Interviewer: The target is RNA polymerase subunit sigma-24 from an unclassified Aeromicrobium: MDVAPPPAELPTLDELYRANRLHMVRLAMLLVDDVATAEDVVQDAFAGVAKAWARLESEAAMRAYLRTCVVNTARSVLRRRRTARSYVPPLSPTAPGADEAAVLSEEHREVIEALGTLPQRQREVLVLRHWSSLSEAEVAETLGISRGTVKSSSSRGLAALRSALATRPDRPSPATPDSRDEN

The starting design is a 94-residue minibinder: SDRAERLIAYLRAEQALAELGEQPSEETIARLFRSLAEASGGPDSRRIEELARRLFEDPSSASSVARELKRRYPSTGSEVARALERRAERRARR

Here is the predicted structure of the unmutated complex.
């Protein structure tokens, strides 16, 4: 039986990890393009939370700090990839596979693919505004940019998404695709 | 509704789904249904809002609400169905 957390106590780091890991992996996947990298990002972000633990006074503050760490770690990975795109890491004898499939649903894959068509700043803003439900001011603080830049990036990101979707036939199966509806 | 707007609403639904976690609250459940309604558009939006009202007025409807969501959102609805079943099982044990 699951028990509600005590109202007077903060979660332990282990409790925070268990409660938030999958959510943060999904966030990271919206920012990077593979599950293994997203999982590494989240592990590194939790290490950051552990170092700041004593300063965080609420579960909400812990989640906000974790989110910032995830975003910053993901941005660092993407920066390194841009710089080292011709650099190939050594081959691994372990082949990932089944756990990527278990994390990705078709609905998640569609979101990731569509967001992947956007410039990085626009993708980050849309994800933080709508996945993390941050205000424009909170996004600005998280990304280290002006609120005006958040607003313009959000507007351009949505426009770019509309343009990309207009050229891709990716439809849910409607009941009557081209005739009068008898419902 | 605009497909881009529905995709954005789906991002919000995904966040709300992740917040259901181990301790679904009424507020988190309400936010999830609102986001799914926005993601659906048109008549499906109204249906999802009706499902939410039914769930909050009669919690014993959780199984039927979950079943209906799964028809509309097979993957996301299955996650919601599991969360609602966990909540119902905890309430029954009290």
């Amino acid at each position: 039986m699951d028990v509600a957390p005590p109202p007077a106590e903060l979660p332990t780091l282990d409790e925070l990890y268990r409660a938030n890991r999958l959510h943060m992996v999904r966030l990271a996947m919206l920012l990077v393009d593979d599950v293994a990298t997203a999982e590494d990002v989240v592990q590194d972000a939790f290490a950051g939370v552990a170092k700041a633990w004593a300063r965080l006074e609420s579960e909400a503050a812990m989640r906000a700090y974790l989110r910032t760490c995830v975003v910053n770690t993901a941005r660092s990975v993407l920066r390194r990839r841009r710089t080292a795109r011709s650099y190939v890491p050594p081959l691994s004898p372990t082949a990932p596979g089944a756990d990527e499939a278990a994390v990705l649903s078709e609905e998640h894959r569609e979101v990731i693919e569509a967001l992947g068509t956007l410039p990085q700043r626009q993708r980050e803003v849309l994800v933080l505004r709508h996945w993390s439900s941050l205000s424009e001011a909170e996004v600005a603080e998280t990304l280290g940019i002006s609120r005006g830049t958040v607003k313009s990036s959000s507007s351009r990101g949505l426009a770019a998404l509309r343009s990309a979707l207009a050229t891709r036939p990716d439809r849910p199966s409607p009941a009557t695709p081209d005739s009068r509806d008898e419902n | 509704s605009d497909r881009a707007e529905r995709l954005i609403a789906y991002l919000r639904a995904e966040q709300a789904l992740a917040e259901l976690g181990e301790q679904p609250s009424e507020e988190t459940i309400a936010r999830l249904f609102r986001s799914l309604a926005e993601a659906s558009g048109g008549p499906d939006s109204r249906r999802i809002e009706e499902l939410a009202r039914r769930l909050f007025e009669d919690p014993s409807s959780a199984s039927s609400v979950a079943r209906e969501l799964k028809r509309r959102y097979p993957s996301t609805g299955s996650e919601v169905a599991r969360a609602l079943e966990r909540r119902a099982e905890r309430r029954a044990r009290r």

Where do they meet?

Designer: Mostly along the binder's first helix, which lies against nonpolar target residues such as Leu30, Val111, Leu126, Trp131, Leu161 and Leu165, with histidines and charged groups nearby. Every structure and binding outcome here is computed, not measured.

Interviewer: The first round changes the binder by Y10W. Is that a gain or a loss for binding, in your view?

Designer: A large predicted loss. Tyr10, in helix 1, rests against target Glu107 and Val111; with tryptophan, the binder cannot be placed reliably. The bigger ring may not fit this arrangement.

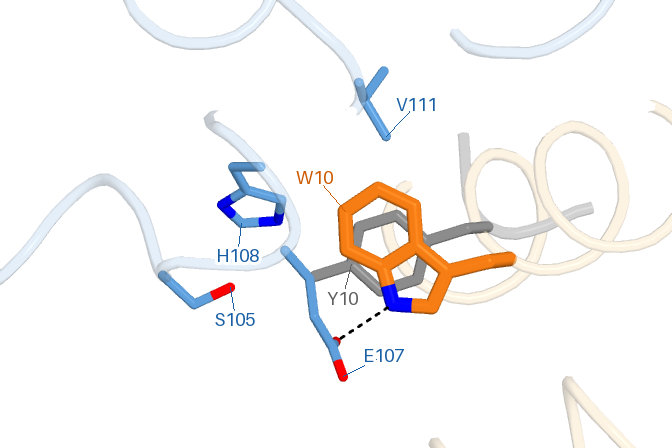
Y10W near target Glu107, His108 and Val111, with the old side chain gray, the new one orange and target residues blue. These views use one predicted model apiece and draw its polar contacts as dashes; the description keeps to bonds found in a majority of the models.

Interviewer: True or false: with R3K/Q23P, the binder no longer binds as well as the best design so far.

Designer: True, it is predicted to bind far less well, with no trustworthy placement. Arg3 lies against target Leu165 and forms a salt bridge with Asp170, while the binder's loop residue Gln23 has no lasting contact. Lysine keeps the charge but offers fewer hydrogen bonds, and proline restricts the loop; either could be responsible.

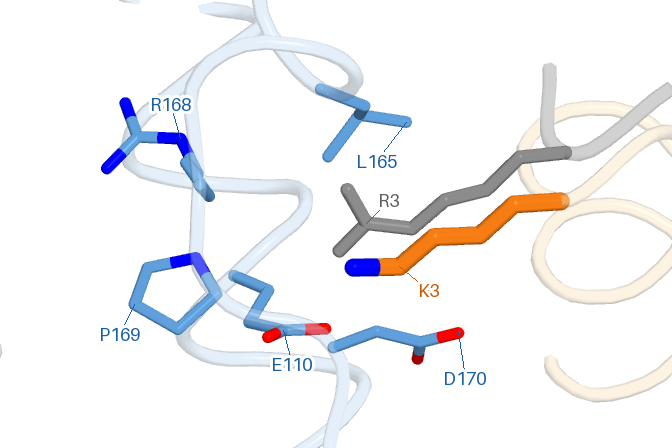
R3K near target Glu110, Leu165 and Asp170.

Interviewer: Is Y10W/Q15G an upgrade?

Designer: Yes, a large predicted upgrade, and both substitutions carry forward. Trp10 lies against target Glu107 and Val111, as tyrosine did. Gln15 leaned on target Trp131, which glycine only grazes. The binder resettles: Leu11 and Ala18 meet Trp131 as Glu14 leaves it, and Glu22 reaches target His23. Since Y10W alone fares badly, removing the glutamine side chain plausibly permits a position that accommodates tryptophan.

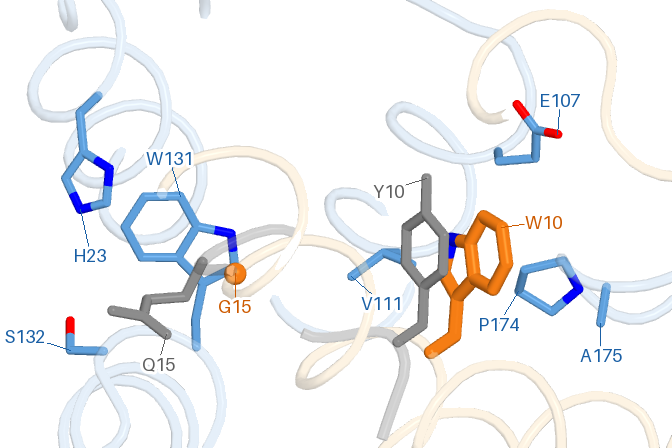
Y10W/Q15G near target Glu107, Val111 and Trp131.

Interviewer: Is it a worse binder after G42S than the best design so far?

Designer: Yes, it is predicted to bind worse. Neither residue at this loop position holds the target, but serine may disfavor a turn that glycine allows. The binder moves: Ile8 leaves target Leu126, Glu14 leaves target His108, and Arg12 approaches the similarly charged target Arg129.

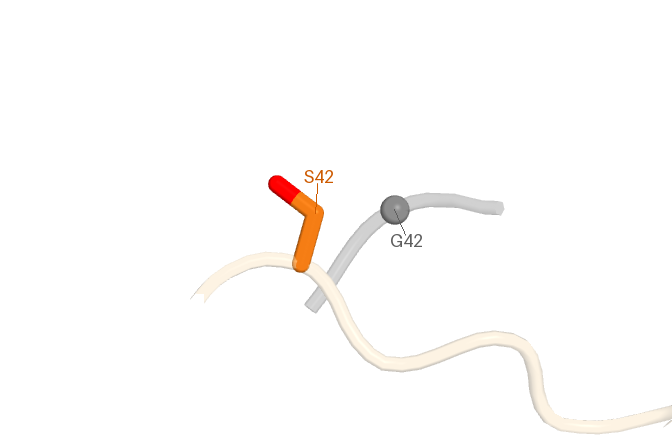
G42S, with the old binder laid onto the new pose and no target residue close enough to draw.

Interviewer: Sort I8V/A39I into one of three bins: stronger binder, weaker binder or no change.

Designer: No real change predicted, so neither is kept. Ile8 touches target Leu126, His130 and Leu161, whereas the shorter valine retains only His130. Position 39, in helix 2, stays off the interface. The lost leucine contacts seem dispensable here, unless A39I compensates.

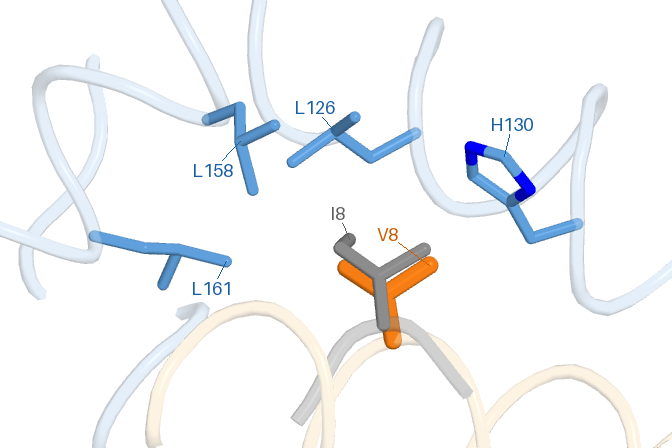
I8V near target Leu126, His130 and Leu161.

Interviewer: Would you call G77S a gain or a loss?

Designer: A large loss, by the prediction. Position 77, in helix 5, makes no sustained target contact either way, yet the binder shifts and Ile8 loses target Leu126 and Leu161. Serine might crowd the binder's own fold; the contacts don't explain so large a drop.

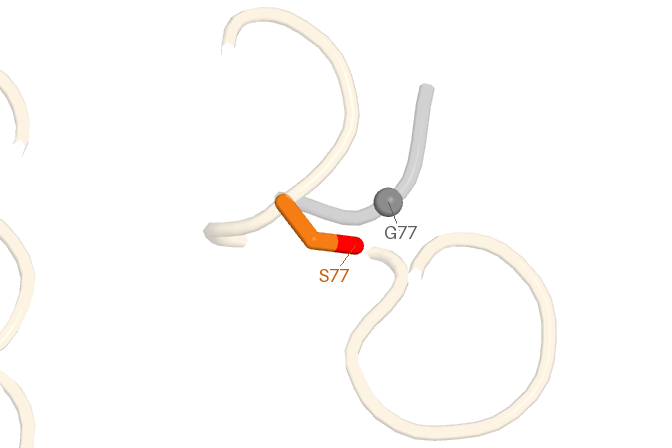
G77S, with the old binder overlaid on the new pose and no target residue near enough to show.

Interviewer: True or false: L11P/R31Y binds less well than the best design so far.

Designer: True, far less well in the prediction, which finds no dependable arrangement. Leu11 nestles among target Leu30, Leu115, His130 and Trp131, while Arg31, in helix 2, only brushes target Ser133. Proline breaks helical hydrogen bonding and cannot fill leucine's space, making it the likelier cause, though it isn't tested alone.

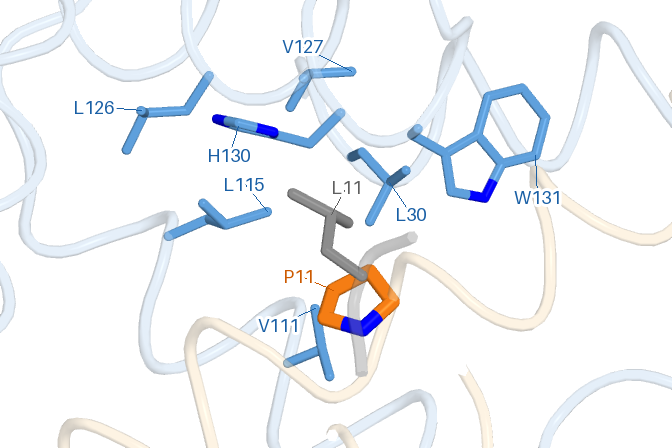
L11P laid onto the earlier design's pose, among target Leu30, Leu115, His130 and Trp131.

Interviewer: Does E5I/L7I count as an upgrade?

Designer: No, a large predicted downgrade. Glu5 forms a salt bridge with target Arg162, which uncharged isoleucine cannot. Leu7 touches target Val111, and Ile7 adds Leu161 and Leu165, but Ile8 loses Leu161 as the binder moves. The missing charge pair could matter, as could placing two beta-branched side chains, which favor helices less, in helix 1.

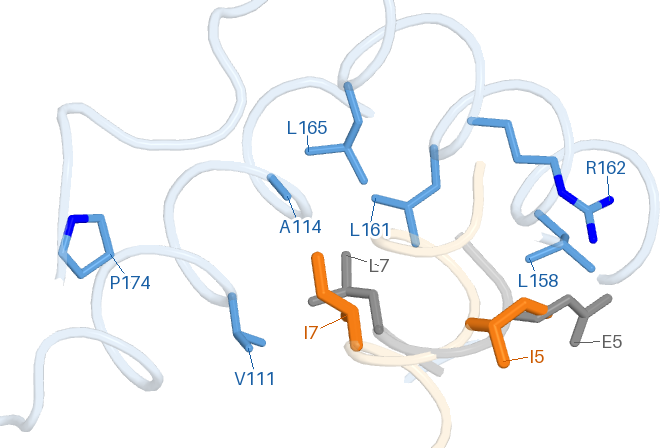
E5I/L7I near target Val111, Leu161, Arg162 and Leu165.

Interviewer: After L7V, is the binder worse than the best design so far?

Designer: Yes, its predicted binding is worse. Valine keeps target Val111 and gains Leu161, but the binder's Ile8 loses Leu126 and Leu161, and its Arg90 nears the likewise positive target Arg26. Together with the isoleucine variant, this suggests that branching next to the backbone seats the helix poorly.

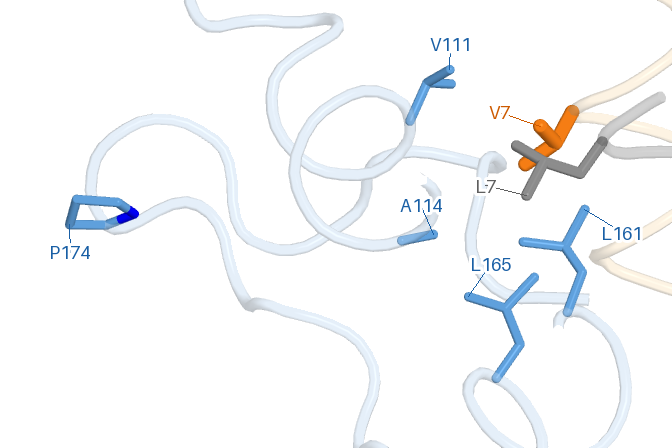
L7V near target Val111, Leu161 and Leu165.

Interviewer: Which bin for D2E/R31Q: stronger, weaker or no change?

Designer: Much weaker, as modelled. Position 2, just before helix 1, stays clear of the target, and Gln31 gives up arginine's faint touch on target Ser133. Binder Ile8, Glu14 and Glu22 all lose contacts as it repositions. These local changes don't account for the size of the loss.

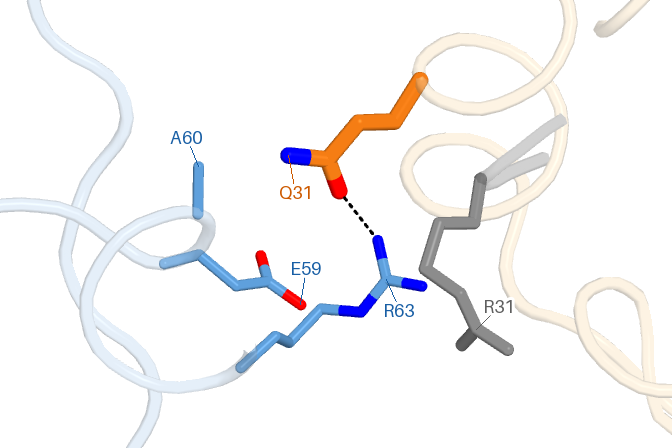
R31Q near target Glu59, Ala60 and Arg63, with the old binder laid onto the new pose.

Interviewer: And D2S/W10Y, gain or loss?

Designer: A predicted loss. Ser2, like aspartate, stays unengaged. Tyr10 keeps tryptophan's contacts with target Glu107 and Val111 and adds a hydrogen bond to His108, but binder Glu14 leaves His108 and Ala18 leaves target Trp131. Tryptophan may suit the Gly15 background better, although D2S clouds the comparison.

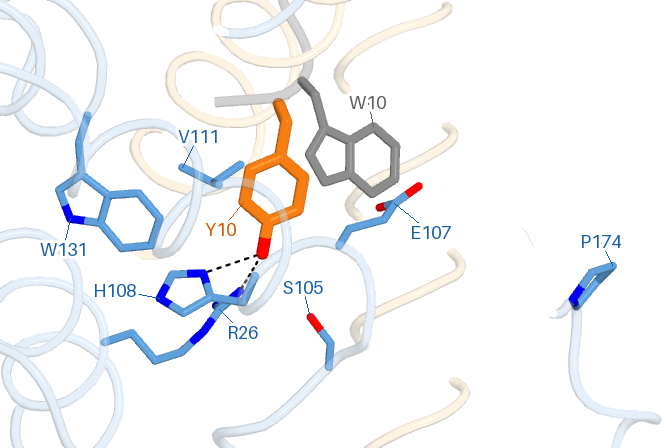
W10Y near target Glu107, His108 and Val111.

Interviewer: True or false: with R3F, binding falls short of the best design so far.

Designer: True, it is expected to fall far short, and the binder's position becomes uncertain. Arg3 lies along target Leu165 and hydrogen-bonds to its backbone. Phenylalanine offers neither that bond nor a positive charge for nearby target Glu110 and Asp170, so nonpolar bulk seems insufficient here.

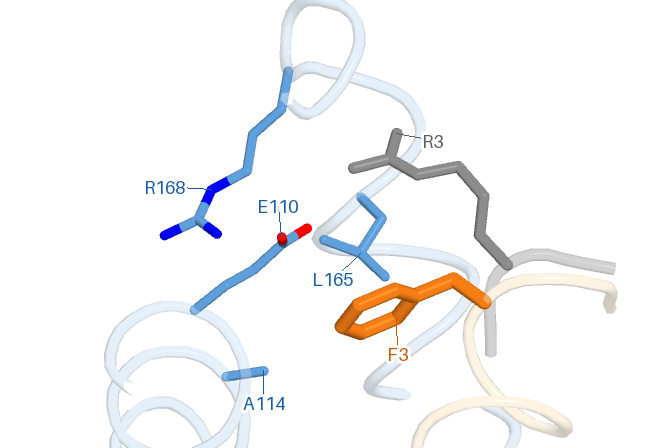
R3F near target Glu110, Leu165 and Arg168.

Interviewer: Is R72Q an upgrade?

Designer: No, a predicted downgrade. Arg72, in helix 4, skims target Ala175, Thr176 and Pro177; glutamine doesn't. Binder Glu19 gains a salt bridge with target Arg63, but Glu5 loses its bridge to Arg162, and Ile8 and Glu14 lose contacts. The effect looks indirect, through repositioning.

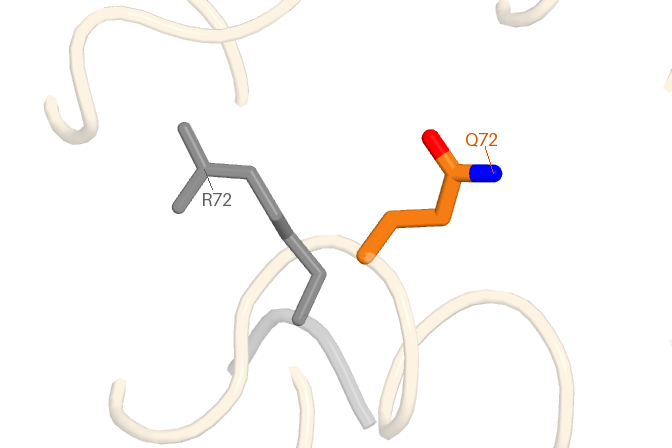
R72Q, with the old binder superimposed on the new pose and no target residue within drawing range.

Interviewer: Does D2W/S75N make a worse binder than the best design so far?

Designer: Yes, it is computed to bind worse. Unlike aspartate, Trp2 reaches target Glu107, Glu110, Val111 and Leu165, hydrogen-bonding to Glu110. But binder Arg3 loses its hold on Leu165, and Asn75, in helix 5, drops serine's light contact with target Ser105 and Glu107. Tryptophan may displace a more useful interaction, though neither substitution is isolated.

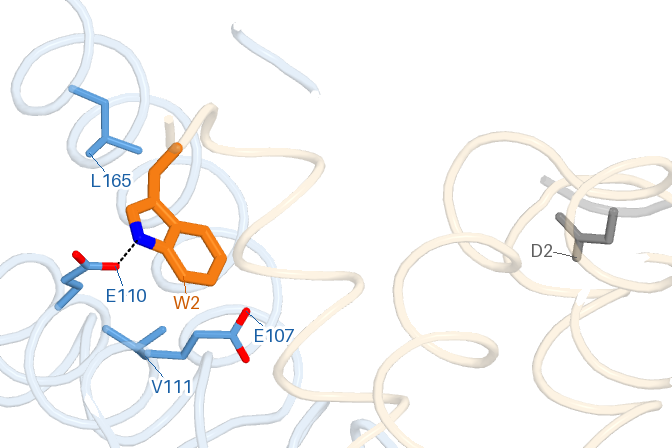
D2W near target Glu107, Glu110, Val111 and Leu165, with the old binder laid onto the new pose.

Interviewer: Sort K70Q: stronger binder, weaker binder or no change?

Designer: A stronger binder in the prediction, so it joins Y10W/Q15G. Position 70, in helix 4, has no persistent target contact before or after. As the binder adjusts, Trp10 hydrogen-bonds to the backbone of target Glu107, Tyr73 settles against Glu107, and Ala18 replaces Glu22 against target His23. Removing the charge may alter how the binder's helices sit, but that is an inference.

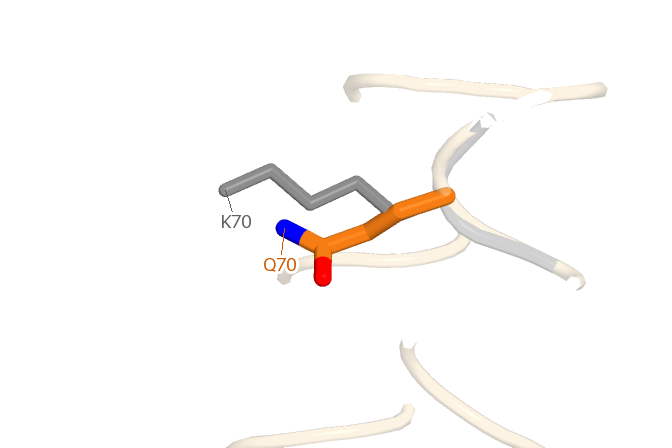
K70Q, with the old binder overlaid on the new pose and no target residue close enough to draw.

Interviewer: In your view, is I48S a gain or a loss?

Designer: A large predicted loss. Position 48, in helix 3, is off the interface with either residue, so small, polar serine may weaken the binder's core. Trp10, Tyr73 and Ser75 lose interactions with target Glu107, while binder Glu79 moves near that same negative charge.

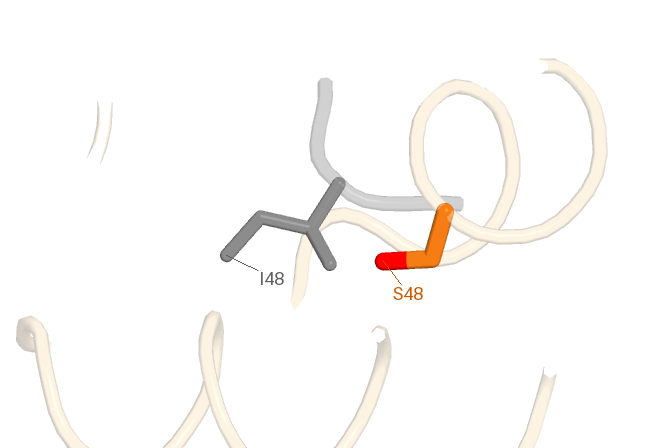
I48S, with the old binder laid onto the new pose and no target residue near enough to show.

Interviewer: True or false: with I29L, it no longer binds as well as the best design so far.

Designer: True, it is predicted to bind much less well. Neither side chain at this helix 2 position engages the target. Still, binder Arg3 loses its salt bridge with target Asp170, and Trp10 its hydrogen bond to Glu107's backbone. Leucine's different branching may disturb the fold's internal fit.

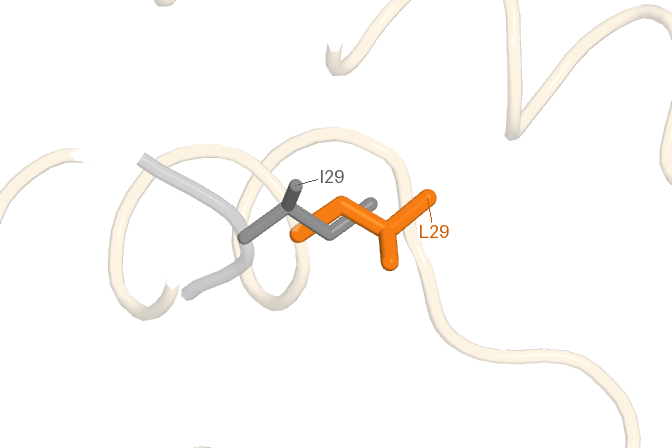
I29L, with no target residue close enough to draw.

Interviewer: Which design comes out best overall?

Designer: Y10W/Q15G/K70Q, with a confidently modelled interface and far better predicted binding than the start: SDRAERLIAWLRAEGALAELGEQPSEETIARLFRSLAEASGGPDSRRIEELARRLFEDPSSASSVARELQRRYPSTGSEVARALERRAERRARR

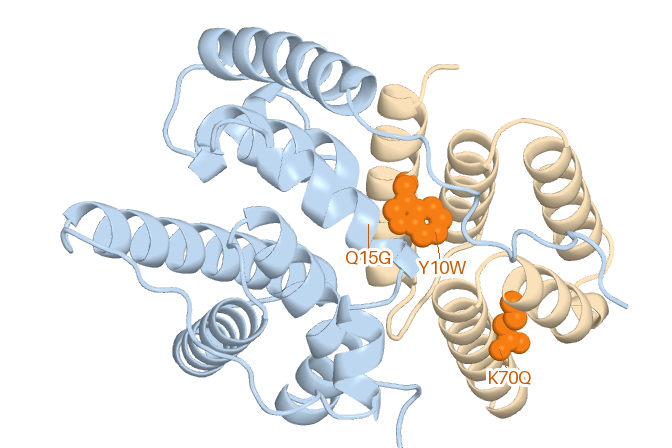
The whole final complex, with the target pale blue, the binder pale orange and side chains that differ from the start as orange spheres.

Interviewer: What does this target want from a binder?

Designer: The predictions favor an intact first helix with a nonpolar face: Leu7 against target Val111, Leu11 among Leu30, Val111, Leu115 and His130, and Ile8 against Leu126, His130 and Leu161, though valine may suffice there. Trp10 suits target Glu107 and Val111 when paired with Gly15, and small Ala18 fits against target His23 and Trp131.

Around that face, they favor complementary polar groups. Arg3 pairs with target Glu110 and Asp170 and bonds to the backbone around Leu165. Binder Glu5, Glu19 and Glu79 pair with target Arg162, Arg67 and Arg26, respectively, while binder Arg12 and Glu14 hydrogen-bond to target His130 and His108. The binder's Tyr73, Ser75 and Thr76 gather around target Glu107.

Behind the interface, they favor Gln70 and retaining Ile29, Gly42, Ile48, Arg72 and Gly77. They argue against replacing Arg3, beta-branching at position 7, proline within helix 1, and adding contacts at the expense of existing ones.